Scientist: The target is the hydrogenase maturation factor HypA from Clostridia: MHEMSLMQSIFEQLETEIKKRELTKVSAVKLAVGQLTAAVPSALEFCFEYFAKDTVCEGAELIIEEVPAKGYCHDCEQEFAIDKRFICPKCNSTNTETISGRELYIDYITVDS

The starting antibody Fv, numbered sequentially along each chain, is: VH: QVQLQESGGDLVKPGGSLRLSCAASGFTGSVIGENWVRQAPGKGLEWLSSIMAYNGRTNYADSVKGRFTISRDNAKNSLYLQMNSLRAEDTAVYYCARLDSDDEEGTDRLYWGQGTLVTVSS VL: QSALTQPPSASGSPGQSVTISCTGTSSDIGGHNYVSWYQQHPGKAPKLMIYEDSKRPSGVPDRFSGSKSGNTASLTVSGLQAEDEADYFCSSLLFDGRLVFGGGTKLTVL

Modelled complex:
């Protein structure tokens, strides 16, 4: 679990955007968080509160969209929900690829105007 | 191989000053935060101060606030504790602790130094 | 600063199991904070035995196990050996990067 290092990376990106656009107040930050990151949303919320203190993000709402873990089976040519084994549940093939679930990025920020 | 090495512990008189250093080496990840912790003879561990890497924000225990200053030199990968107005109760082994993403299992992990002894007596 | 609560002592005979508790609040143990356990022999630096509630670093025997439920973390030492006689303390890493510590438990092997 990497919630503090993940939040550090997010705030490095935020601070870059804040400085570049000369923002004075951020009211919300939306994150897309994949299920395969294993990040705990409540831990990310606590990290955000502490990282945001004494910044233009203080008091901002953290909005987390959880992105489901999905794979694609090249043998069945269809999508499937990934569990722990990354195996196609229909044909038990290992010829699969992950198509979603590893995301960690800022979707948008909301600023006071 | 990751390592934290404290230095600067010494014998000093009450009212004196010392500067402790903690040199980090072998880390391939990113520092997240750092702490100074002490252990007086026969006592438990006492958290003293912390610094966050991303913005340099510091926190201090009430027992040392106003007397101790934590700082970091990113270029030297080193942590410092400036200790002023030392008292007999500051006698302890002082440890640095570093939270870093440099972990074989890909998780954030806390690393400890070996400690440096500070003795405050007349 | 808030301290985590540990029993001041624990004991067991060789080969037995002992569990040491570490109790905090929803803001340190119960808030999904990382709990670690340390072993300290006299005159030595703390040695990490458990991190992230239940994980063992390389070189730590599997007879050391950690768990957490609600606001209480536990260290279990099974198959007690004479060298396990030491002080054990828990810590929690707060989301602002600070550490909080338990007062320590002196484990005696009878």

Colleague: All the structures and outcomes here are computed predictions, untested by experiment.

Scientist: The first trial is VH Gly106→Leu/VL Gly97→Tyr. Gly106 hydrogen-bonds through its backbone to target His2, and Gly97 grazes target Met4. Would you expect this to destabilise the complex?

Colleague: Yes, it is likely destabilised, so the starting design stays. VH Leu106 keeps the backbone bond, and VL Tyr97 rests against target Met4 and Tyr50. Met4 gains VL Phe95 as a partner but loses VH Ile32, so the added bulk may rearrange the packing without improving it.

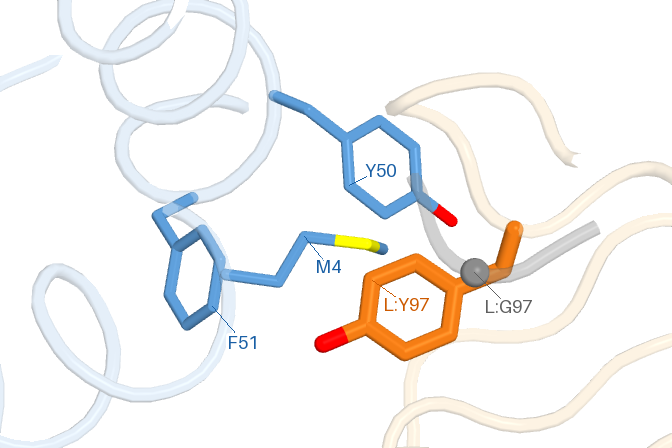
VL Gly97→Tyr, with the old side chain gray, the new one orange, and target Met4, Tyr50 and Phe51 blue. Throughout, dashed lines are the polar contacts of just the one model drawn; the text goes by what most predictions agree on, which may be fewer bonds.

Scientist: Next is VH Ser30→Asn/VL Phe95→Leu. Ser30 brushes target Gln8, while Phe95 lies against target Ala43, Phe46, Cys47 and Tyr50. What does this do to affinity?

Colleague: It is predicted to reduce it, and neither change is kept. VH Asn30 still only brushes Gln8. VL Leu95 retains just Phe46 and Cys47, while VH Met52 picks up Tyr50. Leucine may fit this patch poorly, but either change could be responsible.

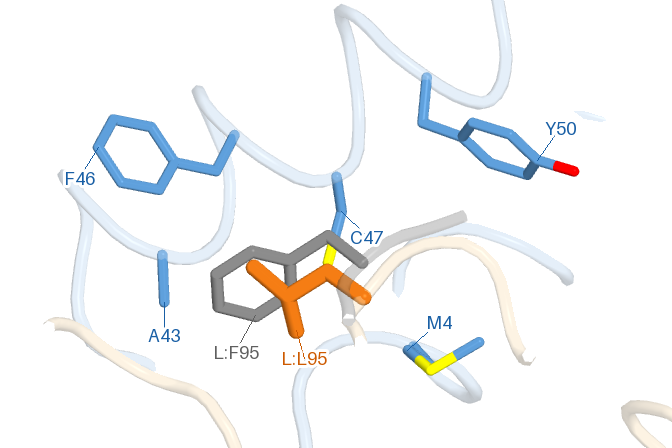
VL Phe95→Leu beside target Ala43, Phe46, Cys47 and Tyr50.

Scientist: VH Asp108 sits against target His2 and Ser5, hydrogen-bonding to the serine's backbone and side chain. VL Glu52 skims target Met1. True or false: VH Asp108→His/VL Glu52→Lys binds less tightly than the best design so far.

Colleague: True, predicted binding is far weaker, and both are dropped. The variant has no reliable placement on the target. Histidine may be a poor substitute for a carboxylate accepting hydrogen bonds, though the VL charge reversal could also matter.

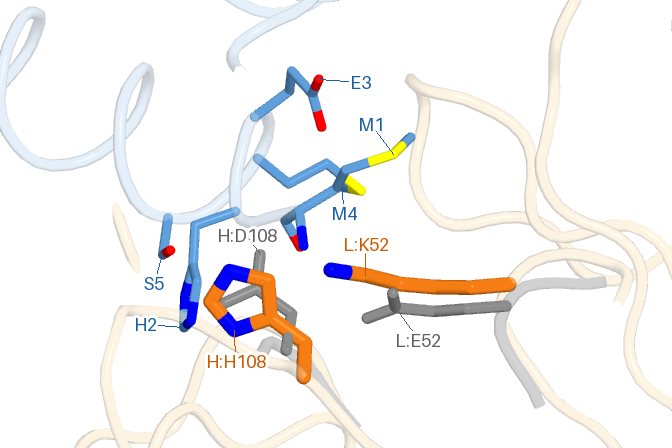
VH Asp108→His/VL Glu52→Lys laid onto the earlier design's pose, with target Met1 through Ser5.

Scientist: VH Thr107 lightly touches target Met1 and His2, and VL Lys55 has no lasting contact. Would VH Thr107→Ile/VL Lys55→Thr destabilise the complex?

Colleague: No, stability likely stays about the same, and the pair is not adopted. VH Ile107 makes the same faint contacts and VL Thr55 remains unengaged, which probably explains the indifference.

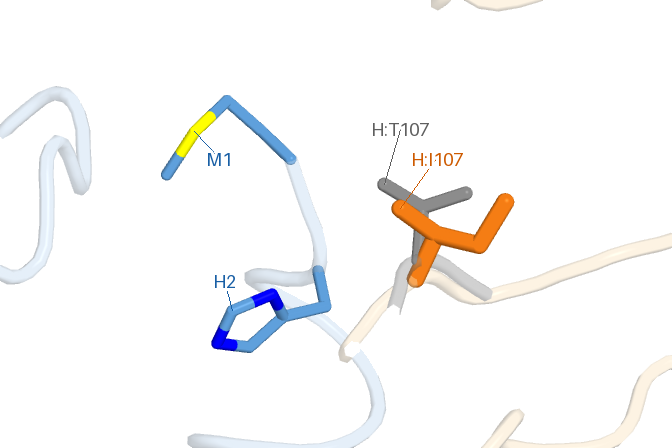
VH Thr107→Ile near target Met1 and His2.

Scientist: VH Ser101 just reaches target Ser5, and VH Asp103 makes no steady contact. How does VH Ser101→Phe/VH Asp103→Pro affect affinity?

Colleague: It raises predicted affinity, so both carry forward. VH Phe101 lays its ring against target His2 and Ser5, plausibly covering surface that serine leaves exposed. VH Pro103 still makes no steady contact but might stiffen CDR-H3. Their contributions cannot be separated.

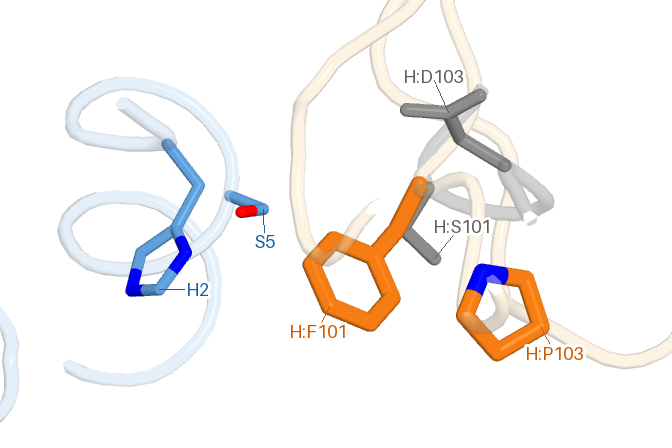
VH Ser101→Phe/VH Asp103→Pro with target His2 and Ser5.

Scientist: VH Ile32 nestles against target Met4 and Ser5, and VL Gly31 grazes target Phe46. True or false: VH Ile32→Tyr/VL Gly31→Met binds less tightly than the best design so far.

Colleague: True, modelled binding is much weaker, so the pair is discarded. No dependable pose emerges. Both residues grow and might crowd the interface, but there are no contacts to confirm that.

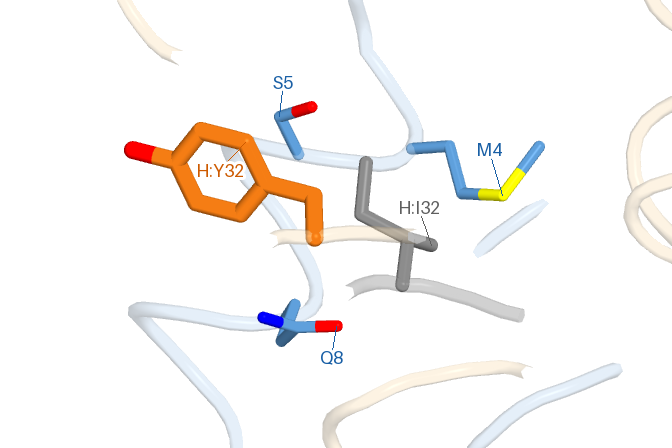
VH Ile32→Tyr with target Met4, Ser5 and Gln8.

Scientist: Now VH Tyr54→Phe/VL Phe95→Ala. At this stage Tyr54 contacts target Phe11 and Phe51, and Phe95 spans target Met4, Ala43, Phe46, Cys47 and Tyr50. Would you expect a less stable complex?

Colleague: No, it is likely stabilised, and this becomes the best design so far. VH Phe54 keeps both aromatic partners and adds target Gln8 and Glu15. VL Ala95 touches target Phe46 and Glu49. Elsewhere, VH Met52 and Arg57 gain target Tyr50 and Asp54 respectively, while CDR-H3 gives up some contacts. Losing the hydroxyl may suit the hydrophobic patch, and alanine may let neighbouring loops settle, but neither change is tested alone.

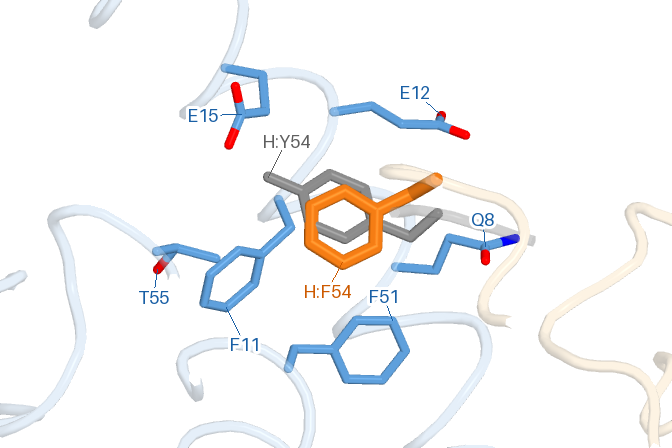
VH Tyr54→Phe among target Gln8, Phe11, Glu15 and Phe51.

Scientist: VH Val31→Gln/VH Phe54→Thr replaces that ring, along with a valine whose backbone bonds to target Gln8. What happens to affinity?

Colleague: It is predicted to fall, so neither stays. VH Gln31 preserves the bond, and VL Glu52 gains one to the target Met1 backbone. VH Thr54 holds target Gln8 and Phe51 but loses Phe11 and Glu15, probably being too short to span the patch.

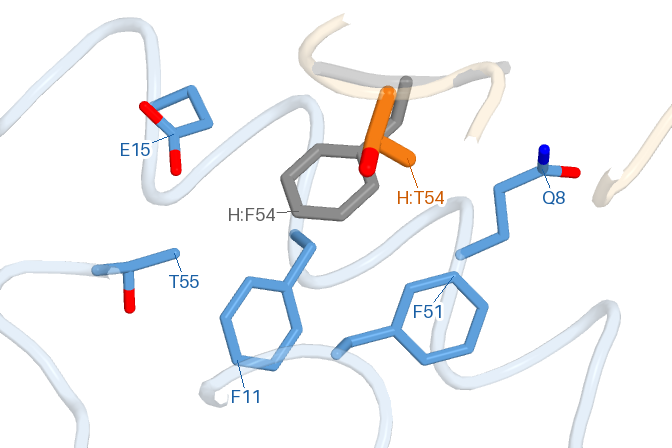
VH Phe54→Thr among target Gln8, Phe11, Glu15 and Phe51.

Scientist: VH Ala53 scarcely meets target Gln8, and VL Asp96 skims target Lys53. True or false: VH Ala53→Gly/VL Asp96→Lys binds less tightly than the best design so far.

Colleague: False; predicted binding is roughly equal, and the changes are left behind. VH Gly53 has no steady contact, VL Lys96 lies along target Lys53, and the VH Ser30 backbone bonds to target Gln8. Repulsion between the lysines might offset those gains.

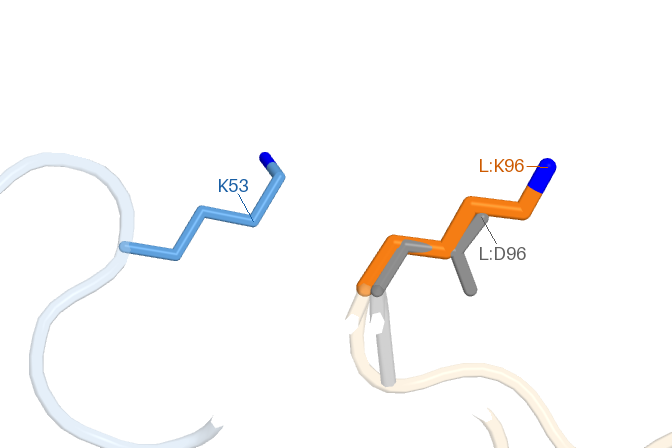
VL Asp96→Lys beside target Lys53.

Scientist: Next comes VH Gly33→Ser/VH Leu99→Phe/VH Asp108→Glu. Gly33 has no stable contact, and Leu99 now only grazes target Met4. Asp108 contacts target His2 and Met4, bonding to the Met4 and Ser5 backbones and the Ser5 side chain. Would this destabilise the complex?

Colleague: No, it is likely stabilised, and all three are kept. VH Ser33 hydrogen-bonds to target Tyr50, and VH Phe99 presses on Met4. VH Glu108 loses the Met4 bond but retains those to Ser5. VL His32 also gains a bond to target Ser42. Aromatic rings pair well with methionine, and glutamate preserves the carboxylate, so the benefit may be shared.

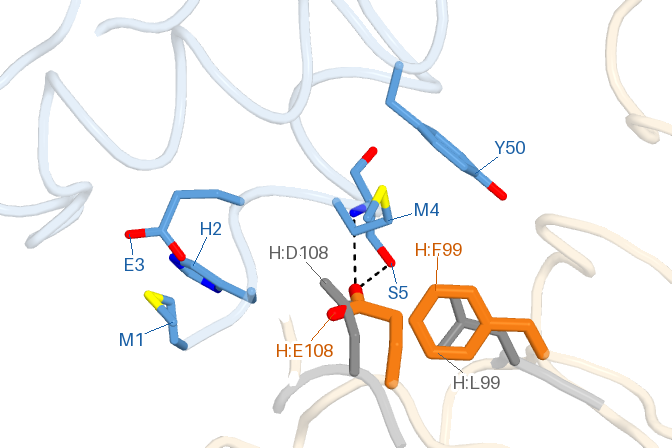
VH Asp108→Glu/VH Leu99→Phe with target His2, Met4, Ser5 and Tyr50.

Scientist: VH Arg57 now forms a salt bridge with target Asp54, VH Phe99 covers target Met4, and VL Ala95 meets target Phe46 and Glu49. True or false: VH Arg57→Asp/VH Phe99→Gln/VL Ala95→Leu binds less tightly.

Colleague: True, it is expected to bind far less tightly, and is set aside. The pose shifts. VH Asp57 loses steady contact, VH Gln99 only brushes target Met1, and VL Leu95 meets target Met1, Met4 and Phe46. Charge repulsion, lost hydrophobic packing and extra bulk could all contribute.

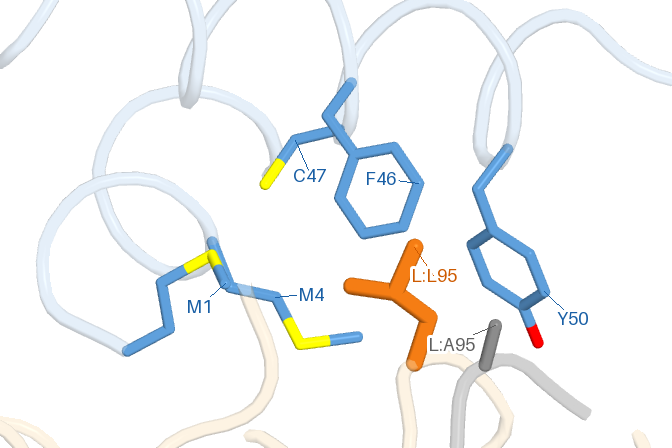
VL Ala95→Leu with target Met1, Met4 and Phe46, the old binder laid onto the new pose.

Scientist: VH Ser33→Ala/VH Arg57→Tyr/VL Leu94→Glu alters the partners of target Tyr50 and Asp54, plus a leucine skimming target Phe46 and Tyr50. What does it do to affinity?

Colleague: It reduces computed affinity, so none is retained. VH Ala33 cannot bond to Tyr50, and VH Tyr57 touches target Lys53 and Asp54 without a salt bridge. VL Glu94 stays peripheral, and VL His32 loses its bond to target Ser42. The missing polar interactions are the likely cost.

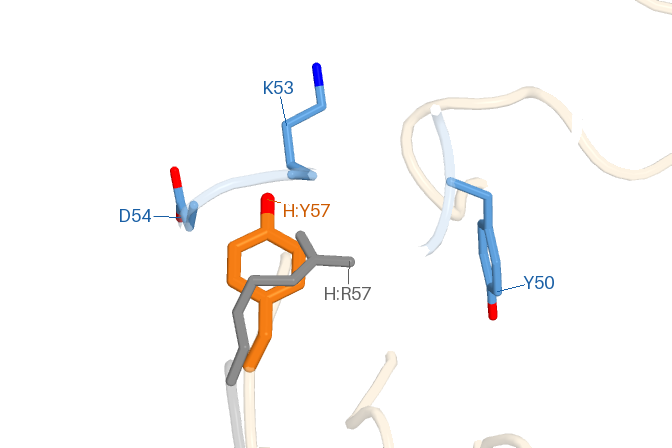
VH Arg57→Tyr near target Tyr50, Lys53 and Asp54.

Scientist: VH Ser30 brushes target Gln8, while VL His32 bonds to target Ser42 and rests against it and Ala43. True or false: VH Ser30→Val/VL His32→Asn binds less tightly than the best design so far.

Colleague: True, predicted binding is far weaker, and both are rejected. Asparagine might not match histidine's reach, but without a trustworthy pose the cause is uncertain.

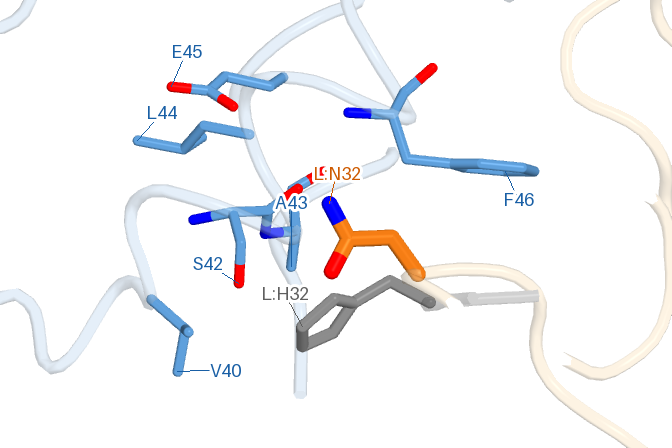
VL His32→Asn laid onto the earlier design's pose, near target Ser42, Ala43 and Phe46.

Scientist: VH Pro103 has no steady contact, and VL Ala95 touches target Phe46 and Glu49. Would VH Pro103→Asp/VL Ala95→His destabilise the complex?

Colleague: Yes, it is likely destabilised, so neither is kept. VH Asp103 remains unengaged, and VL His95 retains only Phe46. VL Asp96 gains target Lys53, but VH Ile32 loses target Gln8 and VL His32 loses target Ala43. A looser CDR-H3 or an ill-fitting histidine could explain it.

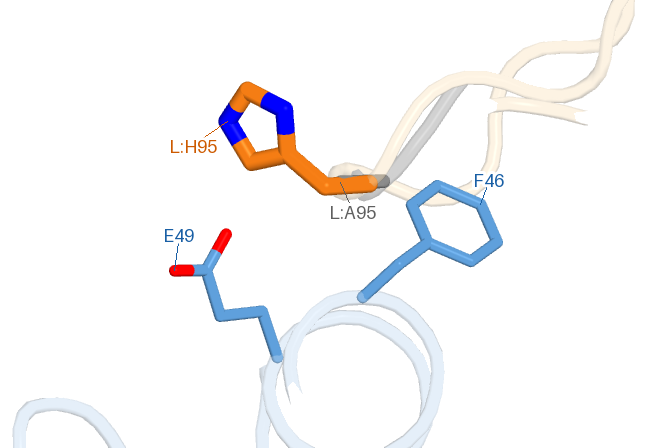
VL Ala95→His beside target Phe46 and Glu49.

Scientist: Which design is best overall?

Colleague: The one from the tenth trial, predicted to bind far better than the start. It carries Gly33→Ser/Tyr54→Phe/Leu99→Phe/Ser101→Phe/Asp103→Pro/Asp108→Glu in VH and Phe95→Ala in VL: VH: QVQLQESGGDLVKPGGSLRLSCAASGFTGSVISENWVRQAPGKGLEWLSSIMAFNGRTNYADSVKGRFTISRDNAKNSLYLQMNSLRAEDTAVYYCARFDFDPEEGTERLYWGQGTLVTVSS VL: QSALTQPPSASGSPGQSVTISCTGTSSDIGGHNYVSWYQQHPGKAPKLMIYEDSKRPSGVPDRFSGSKSGNTASLTVSGLQAEDEADYFCSSLLADGRLVFGGGTKLTVL

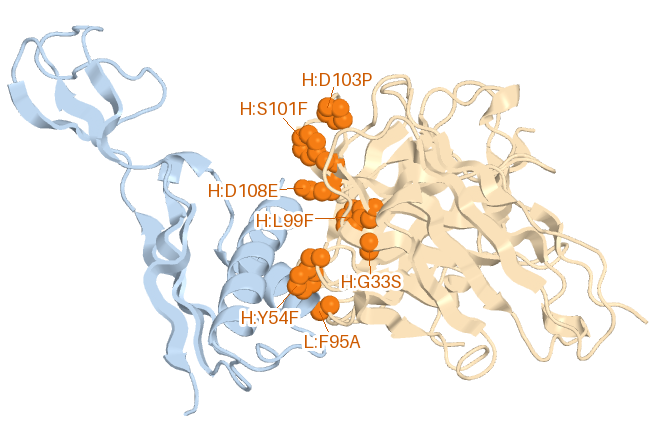
The final complex, with the target pale blue, the binder pale orange, and side chains that differ from the start as orange spheres.

Scientist: What does this target want from a binder?

Colleague: The predictions favor phenylalanine at VH 54 against target Phe11 and Phe51, and at VH 99 against target Met4, with hydrophobic support from VH Ile32 and Met52 and VL Tyr34 and Leu93. Around these they favor polar partners: a carboxylate at VH 108 for target Ser5, VH Ser33 for target Tyr50, VH Arg57 for target Asp54, and VL His32 for target Ser42.

Because the changes come in groups, each preference is an inference. On that basis, keep alanine at VL 95 over leucine or histidine, and avoid enlarging VH 32, swapping the two phenylalanines for polar residues, or removing the charges at VH 57 and 108.